# Editing a nanobody against the THUMP domain of a tRNA methyltransferase

The target is the THUMP domain of tRNA (guanine(6)-N2)-methyltransferase from Thermus thermophilus.

Target sequence: EALGLRLAHHLVLFRARLLLSREDPLGALERAALALPWPELEGAGSFRVEARREGEHPFTSPEVERRVGEALHRAYGVPVDLKRPAVRVRVDVRGEEAFLGVQL

Starting nanobody, numbered sequentially along the chain: EVQLVESGGGLVQPGGSLRLSCAASGFTFSIASVGWFRQAPGQEREFVALIYMFIGFTDYEDSAKGRFTISRDNAKNTVYLQMNSLKPEDTGVYFCAARVFNLLFGEEKIYWGQGTQVTVSS

Backbone model:
């Protein structure tokens, strides 16, 4: 429990940083995810999106995970596996900024 | 700055075909997606089709599925909309829009073309 709680325990290759729109932040995250290359998803057996948030937002981490996960599932055809994903896509939201990448 | 120029509109009989082009110019390397929208007189602009330029993922409004095909030529910074089996209801001004995404500064900007008229009538 205490062992696994620090984000510094995992390396994340972040591919995009964006300033979130106040009008449609979930849409901005979806569009960014679809604009990026995800070579790890090509031919992957499964994936999940893991969202982490610092600060107060008009959305929740599960909403981010659902919105981005559905978009990537539609685009790549890779099934979602929340327990043992082959690929873990990360979305970190810190204040008004968001970072998208893959956990190594 | 990105500039968008649509072409290929015109008058066509029902059942006919048109191919629209959207040529992008300017000094940007990160056009994320290009979409086509249409507007009939007295109506709001409605989504027709979208392509994400890097991965090639496409999406269509329901009425366009099976009749319209969006495609891209990244070497020419040009997006095409092949419209087949045209109906009078497809009449309107067709606009392309480019969403530009600056990954370093996190900014999204939308650039619109001036539109090209498509008229489907007998």
């Amino acid at each position: 429990e205490a062992l696994g709680l620090r984000l510094a325990h995992h390396l994340v290759l972040f591919r995009a940083r964006l300033l979130l729109s106040r009008e449609d932040p979930l849409g901005a995250l979806e569009r960014a995810a679809l604009a990026l290359p995800w070579p790890e998803l090509e031919g992957a057996g499964s994936f999940r999106v893991e969202a982490r948030r610092e600060g107060e937002h008009p959305f929740t981490s599960p909403e981010v995970e659902r919105r981005v996960g559905e978009a990537l599932h539609r685009a790549y055809g890779v099934p979602v596996d929340l327990k043992r994903p082959a690929v873990r896509v990360r979305v970190d939201v810190r204040g008004e900024e968001a970072f998208l990448g893959v956990q190594l | 700055e990105v500039q968008l120029v649509e072409s290929g509109g015109g008058l066509v009989q029902p059942g006919g075909s048109l191919r629209l082009s959207c040529a992008a110019s300017g000094f940007t390397f990160s056009i994320a997606s290009v979409g086509w929208f249409r507007q009939a007189p007295g109506q709001e602009r409605e989504f027709v089709a979208l392509i994400y330029m890097f991965i090639g993922f496409t999406d269509y409004e329901d009425s366009a599925k099976g009749r319209f095909t969006i495609s891209r030529d990244n070497a020419k910074n040009t997006v095409y909309l092949q419209m087949n089996s045209l109906k009078p209801e497809d009449t309107g001004v067709y606009f392309c829009a480019a969403r530009v995404f600056n990954l370093l500064f996190g900014e999204e900007k939308i650039y619109w073309g001036q539109g090209t008229q498509v008229t489907v009538s007998s």

All structures and outcomes here are computed predictions, and none has been tested by experiment.

## CDR3 along the target's strand

With L to Y at position 103 and E to Y at position 108, is binding tightened or loosened? In the starting binder, L103 rests on target L36 and E108 forms a salt bridge with target R31.

Seemingly neither, by the prediction, so the starting design remains the parent, the best design so far. Y103 makes a backbone hydrogen bond with target A16, but the salt bridge disappears, as does the bond from binder G106 to target L19. Gains and losses may cancel.

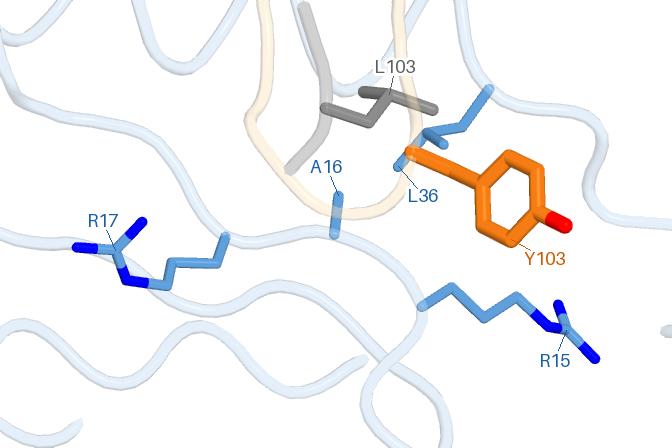
L to Y at position 103 near target R15, A16, R17 and L36, with the old side chain gray, the new one orange and target residues blue. Throughout, dashed lines are the polar contacts of just the one model drawn; the text counts only contacts that most of the models share.

How do F to I at position 101, L to F at 103 and L to P at 104 change binding? The parent's F101 touches target L18 and A32, L103 touches target L36, and L104 grazes target R17.

They boost predicted binding, and this design becomes the parent. F103 spreads across target A16, A32, A35 and L36, I101 keeps target A32, and P104 pairs backbones with target R17. A phenyl ring plausibly suits this nonpolar patch between strand and helix, though the three edits share the credit.

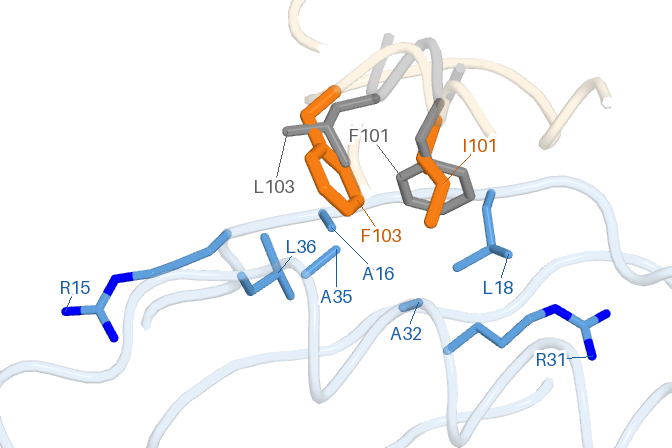
L to F at position 103 and F to I at 101, with target A16, L18, A32, A35 and L36.

Could R to Y at position 99 and F to I at 105 give a tighter hold? Binder R99 lies against target R31, positive beside positive, while F105 leans on target R17.

No, the modelled hold is looser, and the parent stays. Y99 still meets target R31, and I105 reaches target L3 as well as R17. Separating like charges sounds helpful, and the contacts do not explain the loss.

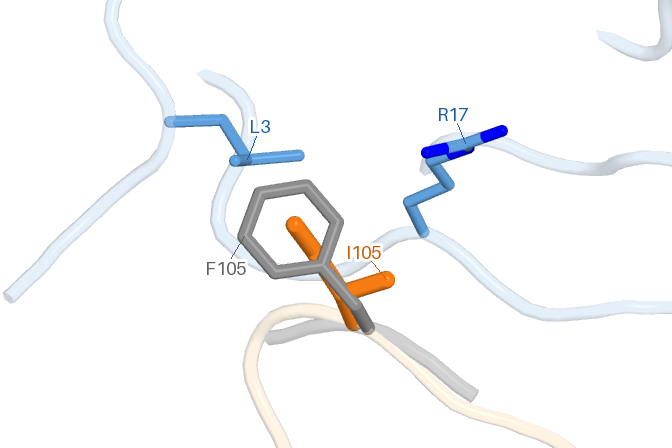
F to I at position 105, beside target L3 and R17.

What is the impact of P to D at position 104 and E to D at 108? P104 has its backbone bond to target R17, and E108 touches target A28 while bridging to R31.

Positive, the prediction says, and both edits carry forward. D104 hydrogen-bonds to target R17 through its backbone, F103 gains a backbone bond there too, and the shorter D108 hardly reaches target R31. Replacing a rigid proline may let the loop settle along the strand, outweighing the lost salt bridge.

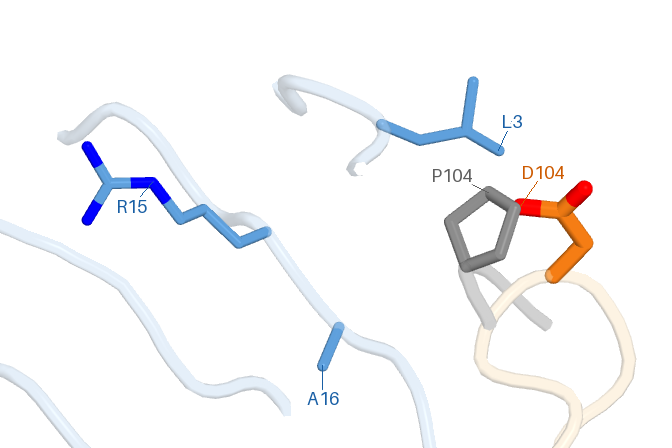
P to D at position 104, with target L3, R15 and A16.

## Around the target's P37 and R31

Do F to S at position 29, F to R at 54 and R to Y at 99 tighten binding or loosen it? F29, in CDR1, has no lasting target contact. F54, in CDR2, sits on target P37, and R99 on target R31.

They loosen it, by the look of the model, and are dropped. S29 stays out of contact, while R54 and Y99 keep their predecessors' partners, so no clear cause emerges.

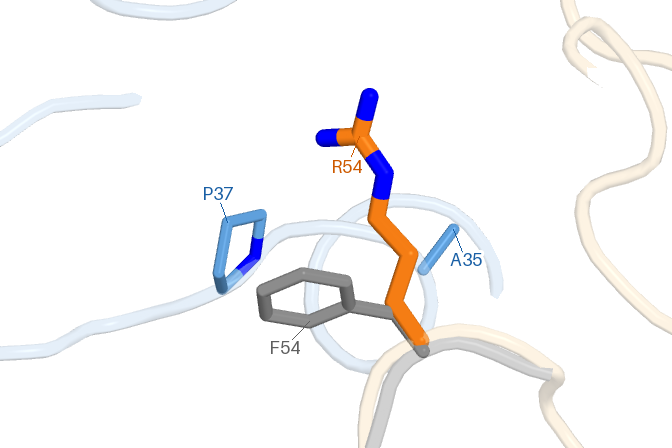
F to R at position 54, near target A35 and P37.

What do F to R at position 54 and R to Y at 99 do with position 29 left alone? Again, the old side chains touch target P37 and R31, respectively.

They erode predicted binding severely, and the parent stands. The binder cannot be placed reliably, so there are no new contacts to read. Only a residue outside the interface separates this design from the previous one, which urges caution about the size of the drop.

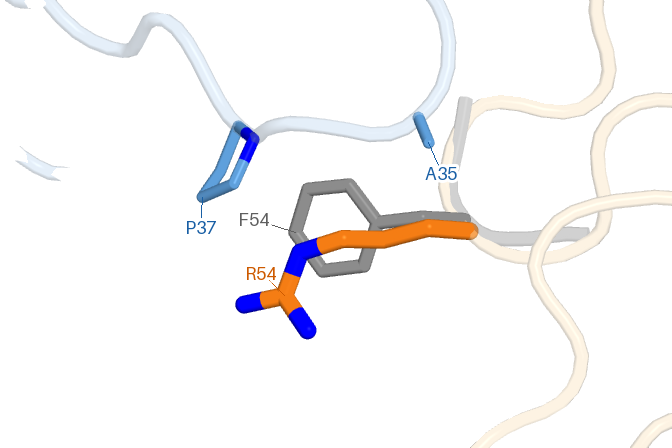
F to R at position 54, shown with target A35 and P37.

Could F to R at position 54 with F to P at 105 strengthen the hold? F54 covers target P37, and in this parent F105 only brushes target R17 and L19.

No, the computed hold stays similar, and neither edit is kept. R54 still lies on target P37, and the backbone of P105 bonds to target R17. Neither ring seems essential here, perhaps because arginine's carbon stem can also cover a proline and position 105 can work through its backbone.

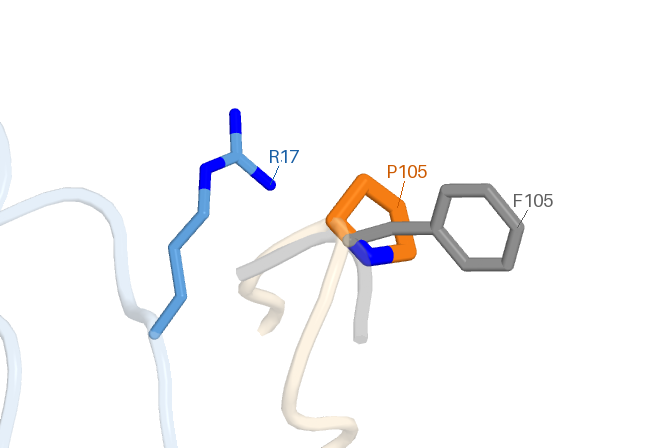
F to P at position 105, next to target R17.

How would you describe the impact of D to R at position 104 and D to E at 108? D104 has a backbone hydrogen bond to target R17, and D108 makes only glancing contact with target R31.

Most likely positive: predicted binding improves, making this the new parent. E108 restores the salt bridge to target R31, presumably through its extra reach, and binder I101 now touches that arginine too. R104 merely skims target R17. Yet arginine in place of proline is all that separates this design from the second round's, so position 104 matters in a way its contacts leave unclear.

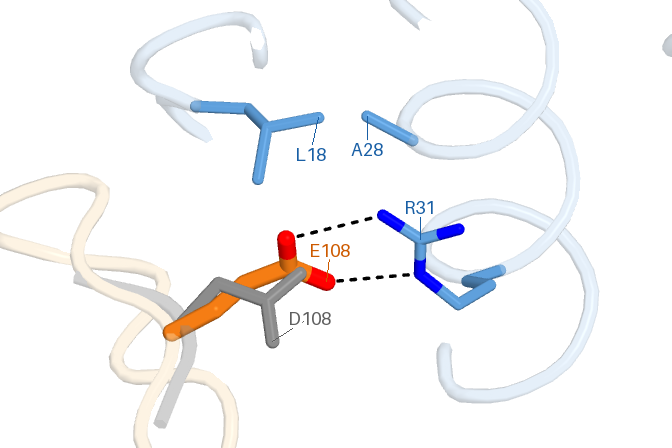
D to E at position 108, with target L18, A28 and R31.

## The helix face and the neighbouring strand

With Y to F at position 52, R to E at 99 and I to Q at 101, is binding tighter or looser? All three old residues press on target R31, and Y52 also covers target L34 and A35.

Far looser in the prediction, with no trustworthy placement of the binder, so the edits are discarded. An acid facing target R31 looks attractive, but these edits also remove a hydroxyl and make a nonpolar contact polar. Together they may disrupt the packing around that arginine.

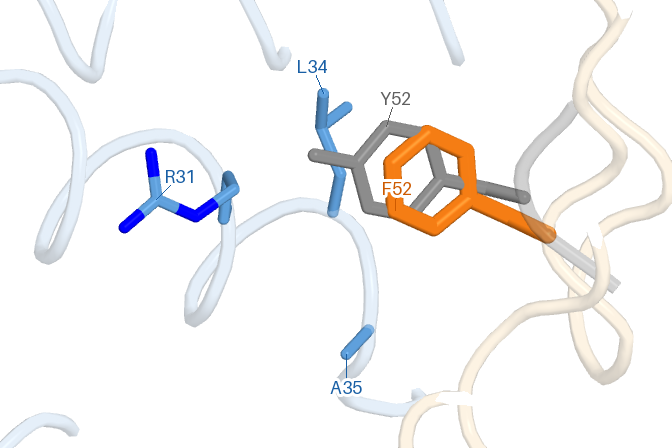
Y to F at position 52, against target R31, L34 and A35.

How does binding respond to I to F at position 55, F to D at 103 and G to V at 106? I55 touches target Y76, F103 fills the patch of target A16, A32, A35 and L36, and G106 pairs backbones with target L19.

Predicted binding erodes sharply, and the parent is retained. No dependable binding mode emerges. Burying a charge among alanines and a leucine is probably costly, although the added bulk at 55 or 106 could also contribute.

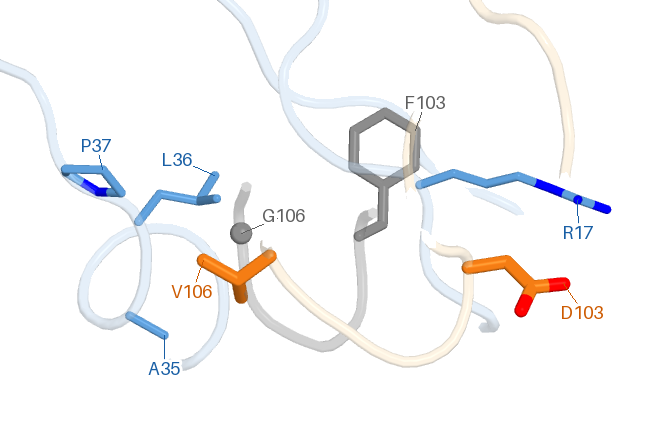
F to D at position 103 and G to V at 106, with the parent overlaid on the variant's pose near target R17, A35, L36 and P37.

Might F to L at position 103, R to F at 104 and G to P at 106 grip more tightly? F103 occupies the nonpolar patch, R104 skims target R17, and G106 bonds to the backbone of target L19.

No, the modelled grip is much looser, and nothing carries forward. L103 keeps target A32 and L36 but gives up A16 and A35. F104 adds contacts with target R15 and R17. P106 lies along target R17 to L19, but proline has no amide hydrogen to donate, and the backbone bond is gone. That loss, a less covered patch and several lost CDR2 contacts probably outweigh the additions.

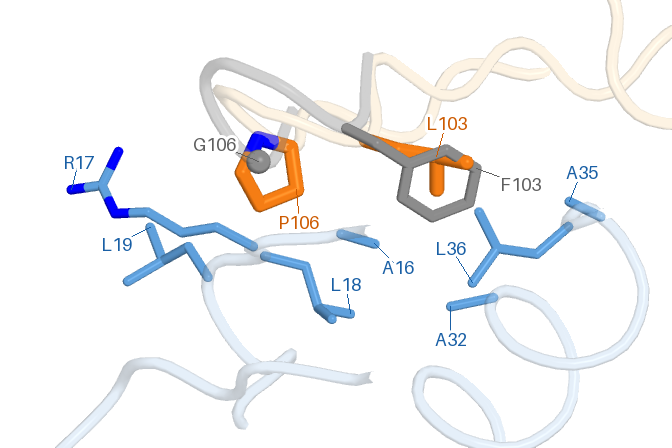
F to L at position 103 and G to P at 106, with target A16 to L19, A32, A35 and L36.

What effect do Y to E at position 52 and F to R at 105 have? Y52 spans target R31, L34 and A35, while the backbone of F105 bonds to target R17.

A strongly negative one is predicted, leaving the parent in place. The variant's position on the target is too uncertain to interpret. Glutamate is probably a poor substitute for a ring on this helix, and R105 may be repelled by target R17.

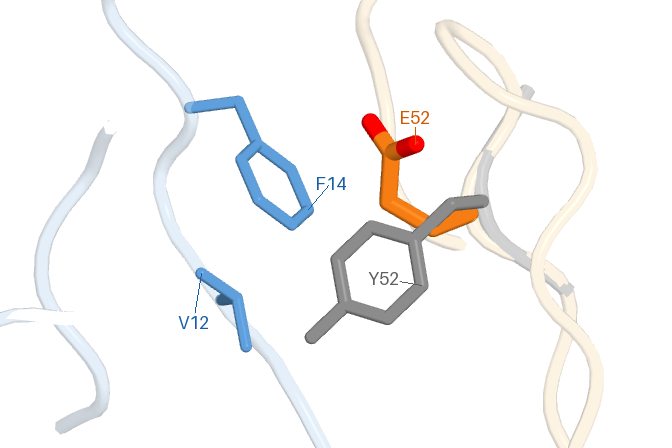
Y to E at position 52, with the parent overlaid on the variant's pose near target V12 and F14.

Do F to R at position 54 and R to Y at 99 tighten or loosen the present parent? As before, F54 meets target P37 and R99 meets target R31.

They loosen it in the model and are set aside again. R54 stretches over target A35, L36 and P37, and Y99 stays on target R31. However, binder I55, F57 and I101 lose touch with target Y76, L34 and R31, respectively. Several new contacts form, but they may not repay the disturbed packing.

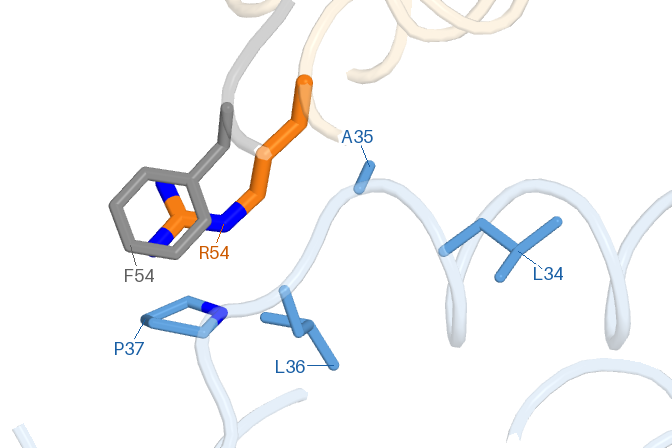
F to R at position 54, alongside target L34, A35, L36 and P37.

How do N to Q at position 102 and R to D at 104 alter binding? Both old side chains make only faint contact with target R17.

They erode computed binding, so the parent is unchanged. Q102 and D104 remain just as marginal, and the acid forms no salt bridge with target R17. Binder F105 actually gains contacts with target R17 and E97, so the interface offers little explanation.

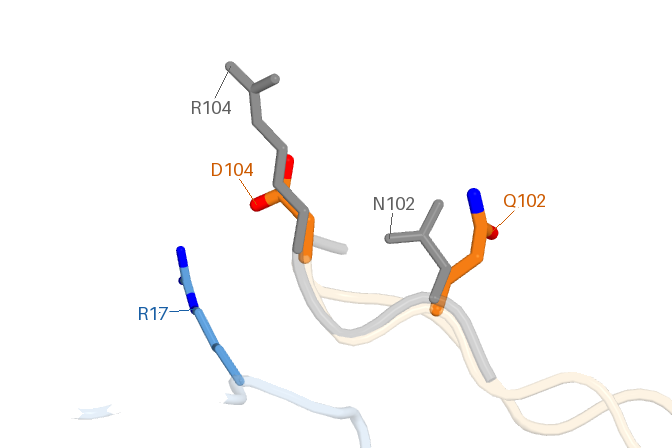
N to Q at position 102 and R to D at 104, near target R17.

Could R to D at position 99 and I to V at 101 secure a tighter hold? Both old residues lie against target R31.

No, a far looser hold is predicted, and both edits are dropped. Neither shorter side chain keeps a stable target contact. Binder Y52 also leaves target R31, and G106 loses its bond to target L19. Reaching the target's arginine seems to matter more here than complementing its charge.

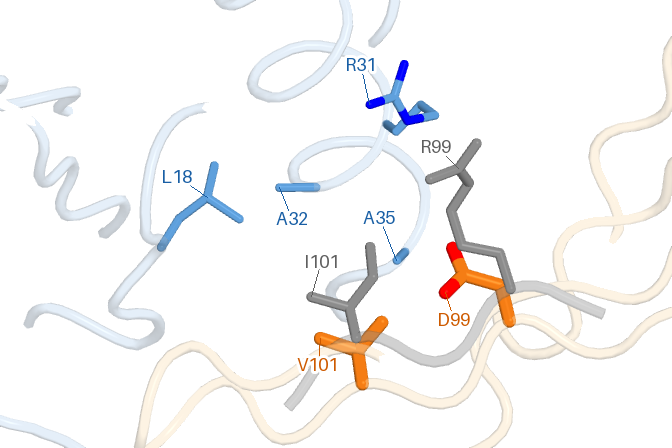
I to V at position 101 and R to D at 99, with target L18, R31, A32 and A35.

## CDR2 and the target's helices

What is the impact of F to S at position 29, F to K at 54 and R to A at 99? F29 has no steady partner, F54 rests on target P37, and R99 on target R31.

Negative, according to the prediction, so the parent remains. S29 touches nothing on the target, and K54 keeps target P37. A99 falls short of target R31, and binder Y52 and I101 lose it too. A new salt bridge from binder D59 to target R74 apparently cannot make up for that lost packing.

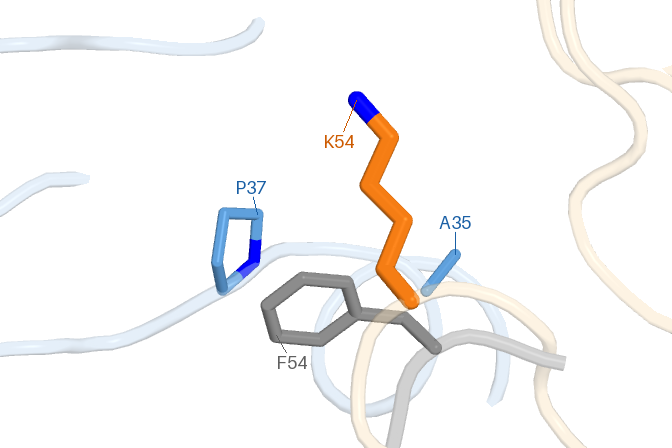
F to K at position 54, beside target A35 and P37.

With F to Q at position 57 and F to Y at 105, is binding tightened or loosened? F57 nestles against target L34, R74 and A75, and F105 bonds through its backbone to target R17.

Seemingly neither, as modelled, and the edits are not adopted. Q57 keeps the same neighbours and adds a hydrogen bond to the backbone of target A75, while Y105 preserves the backbone bond. Binder T58 and D59 also engage target R74. These polar contacts may roughly replace what the ring provided.

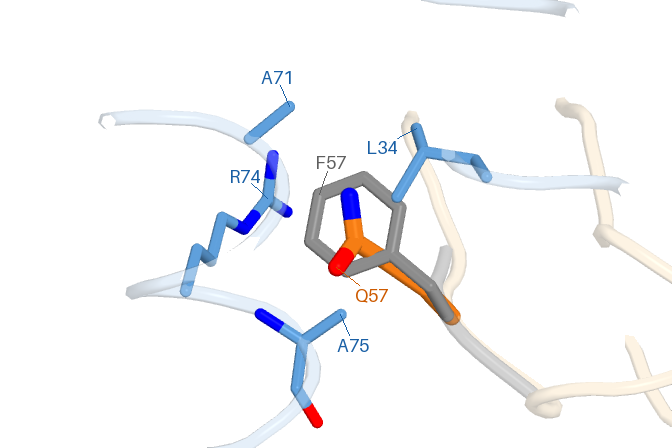
F to Q at position 57, among target L34, A71, R74 and A75.

How does binding change when F to R at position 54 and R to Y at 99 come with F to L at 105? The old residues contact target P37, R31 and R17, respectively.

Predicted binding stays about as it is, and so does the parent. R54 covers target A35 to P37, Y99 meets target R31, and L105 keeps the backbone bond to target R17. The first two edits alone hurt this same parent, so L105 appears to offset them, though the contacts do not show how.

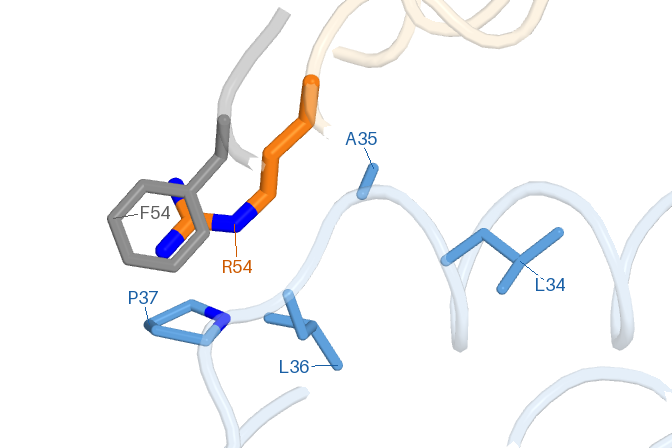
F to R at position 54, with target L34 through P37.

## What this target wants from a binder

The best design overall comes from the eighth round: EVQLVESGGGLVQPGGSLRLSCAASGFTFSIASVGWFRQAPGQEREFVALIYMFIGFTDYEDSAKGRFTISRDNAKNTVYLQMNSLKPEDTGVYFCAARVINFRFGEEKIYWGQGTQVTVSS

It carries F to I at position 101, L to F at 103 and L to R at 104. It is predicted to bind far better than the start, with moderate confidence in the modelled interface.

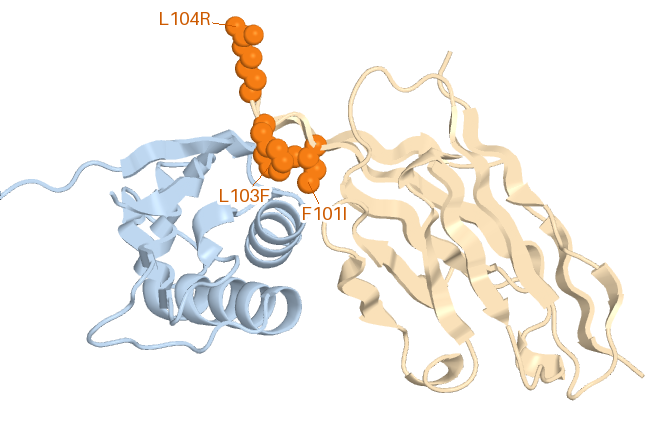
The final complex, with the target pale blue, the binder pale orange and side chains that differ from the start as orange spheres.

The predictions favor a CDR3 that combines nonpolar packing with backbone hydrogen bonds. Phenylalanine at 103 covers target A16, A32, A35 and L36. The backbones of 103 and 105 bond to target R17, and glycine at 106 pairs with target L19. The side chain at 105 can vary, while arginine is preferred to proline at 104.

Around target R31, they favor side chains large enough to pack against it, namely Y52, R99 and I101, with glutamate at 108 supplying the opposite charge. In CDR2, F54, I55 and F57 cover target P37, Y76 and the L34, R74 and A75 cluster, respectively, although arginine at 54 and glutamine at 57 are tolerated in some combinations.

They disfavor designs with acids at 52, 99 or 103, short side chains at 99, or valine or proline at 106. Each of those edits comes with others, so the warnings apply most firmly to the combinations tried. No design that replaces R99 improves predicted binding, even though it sits beside a like charge.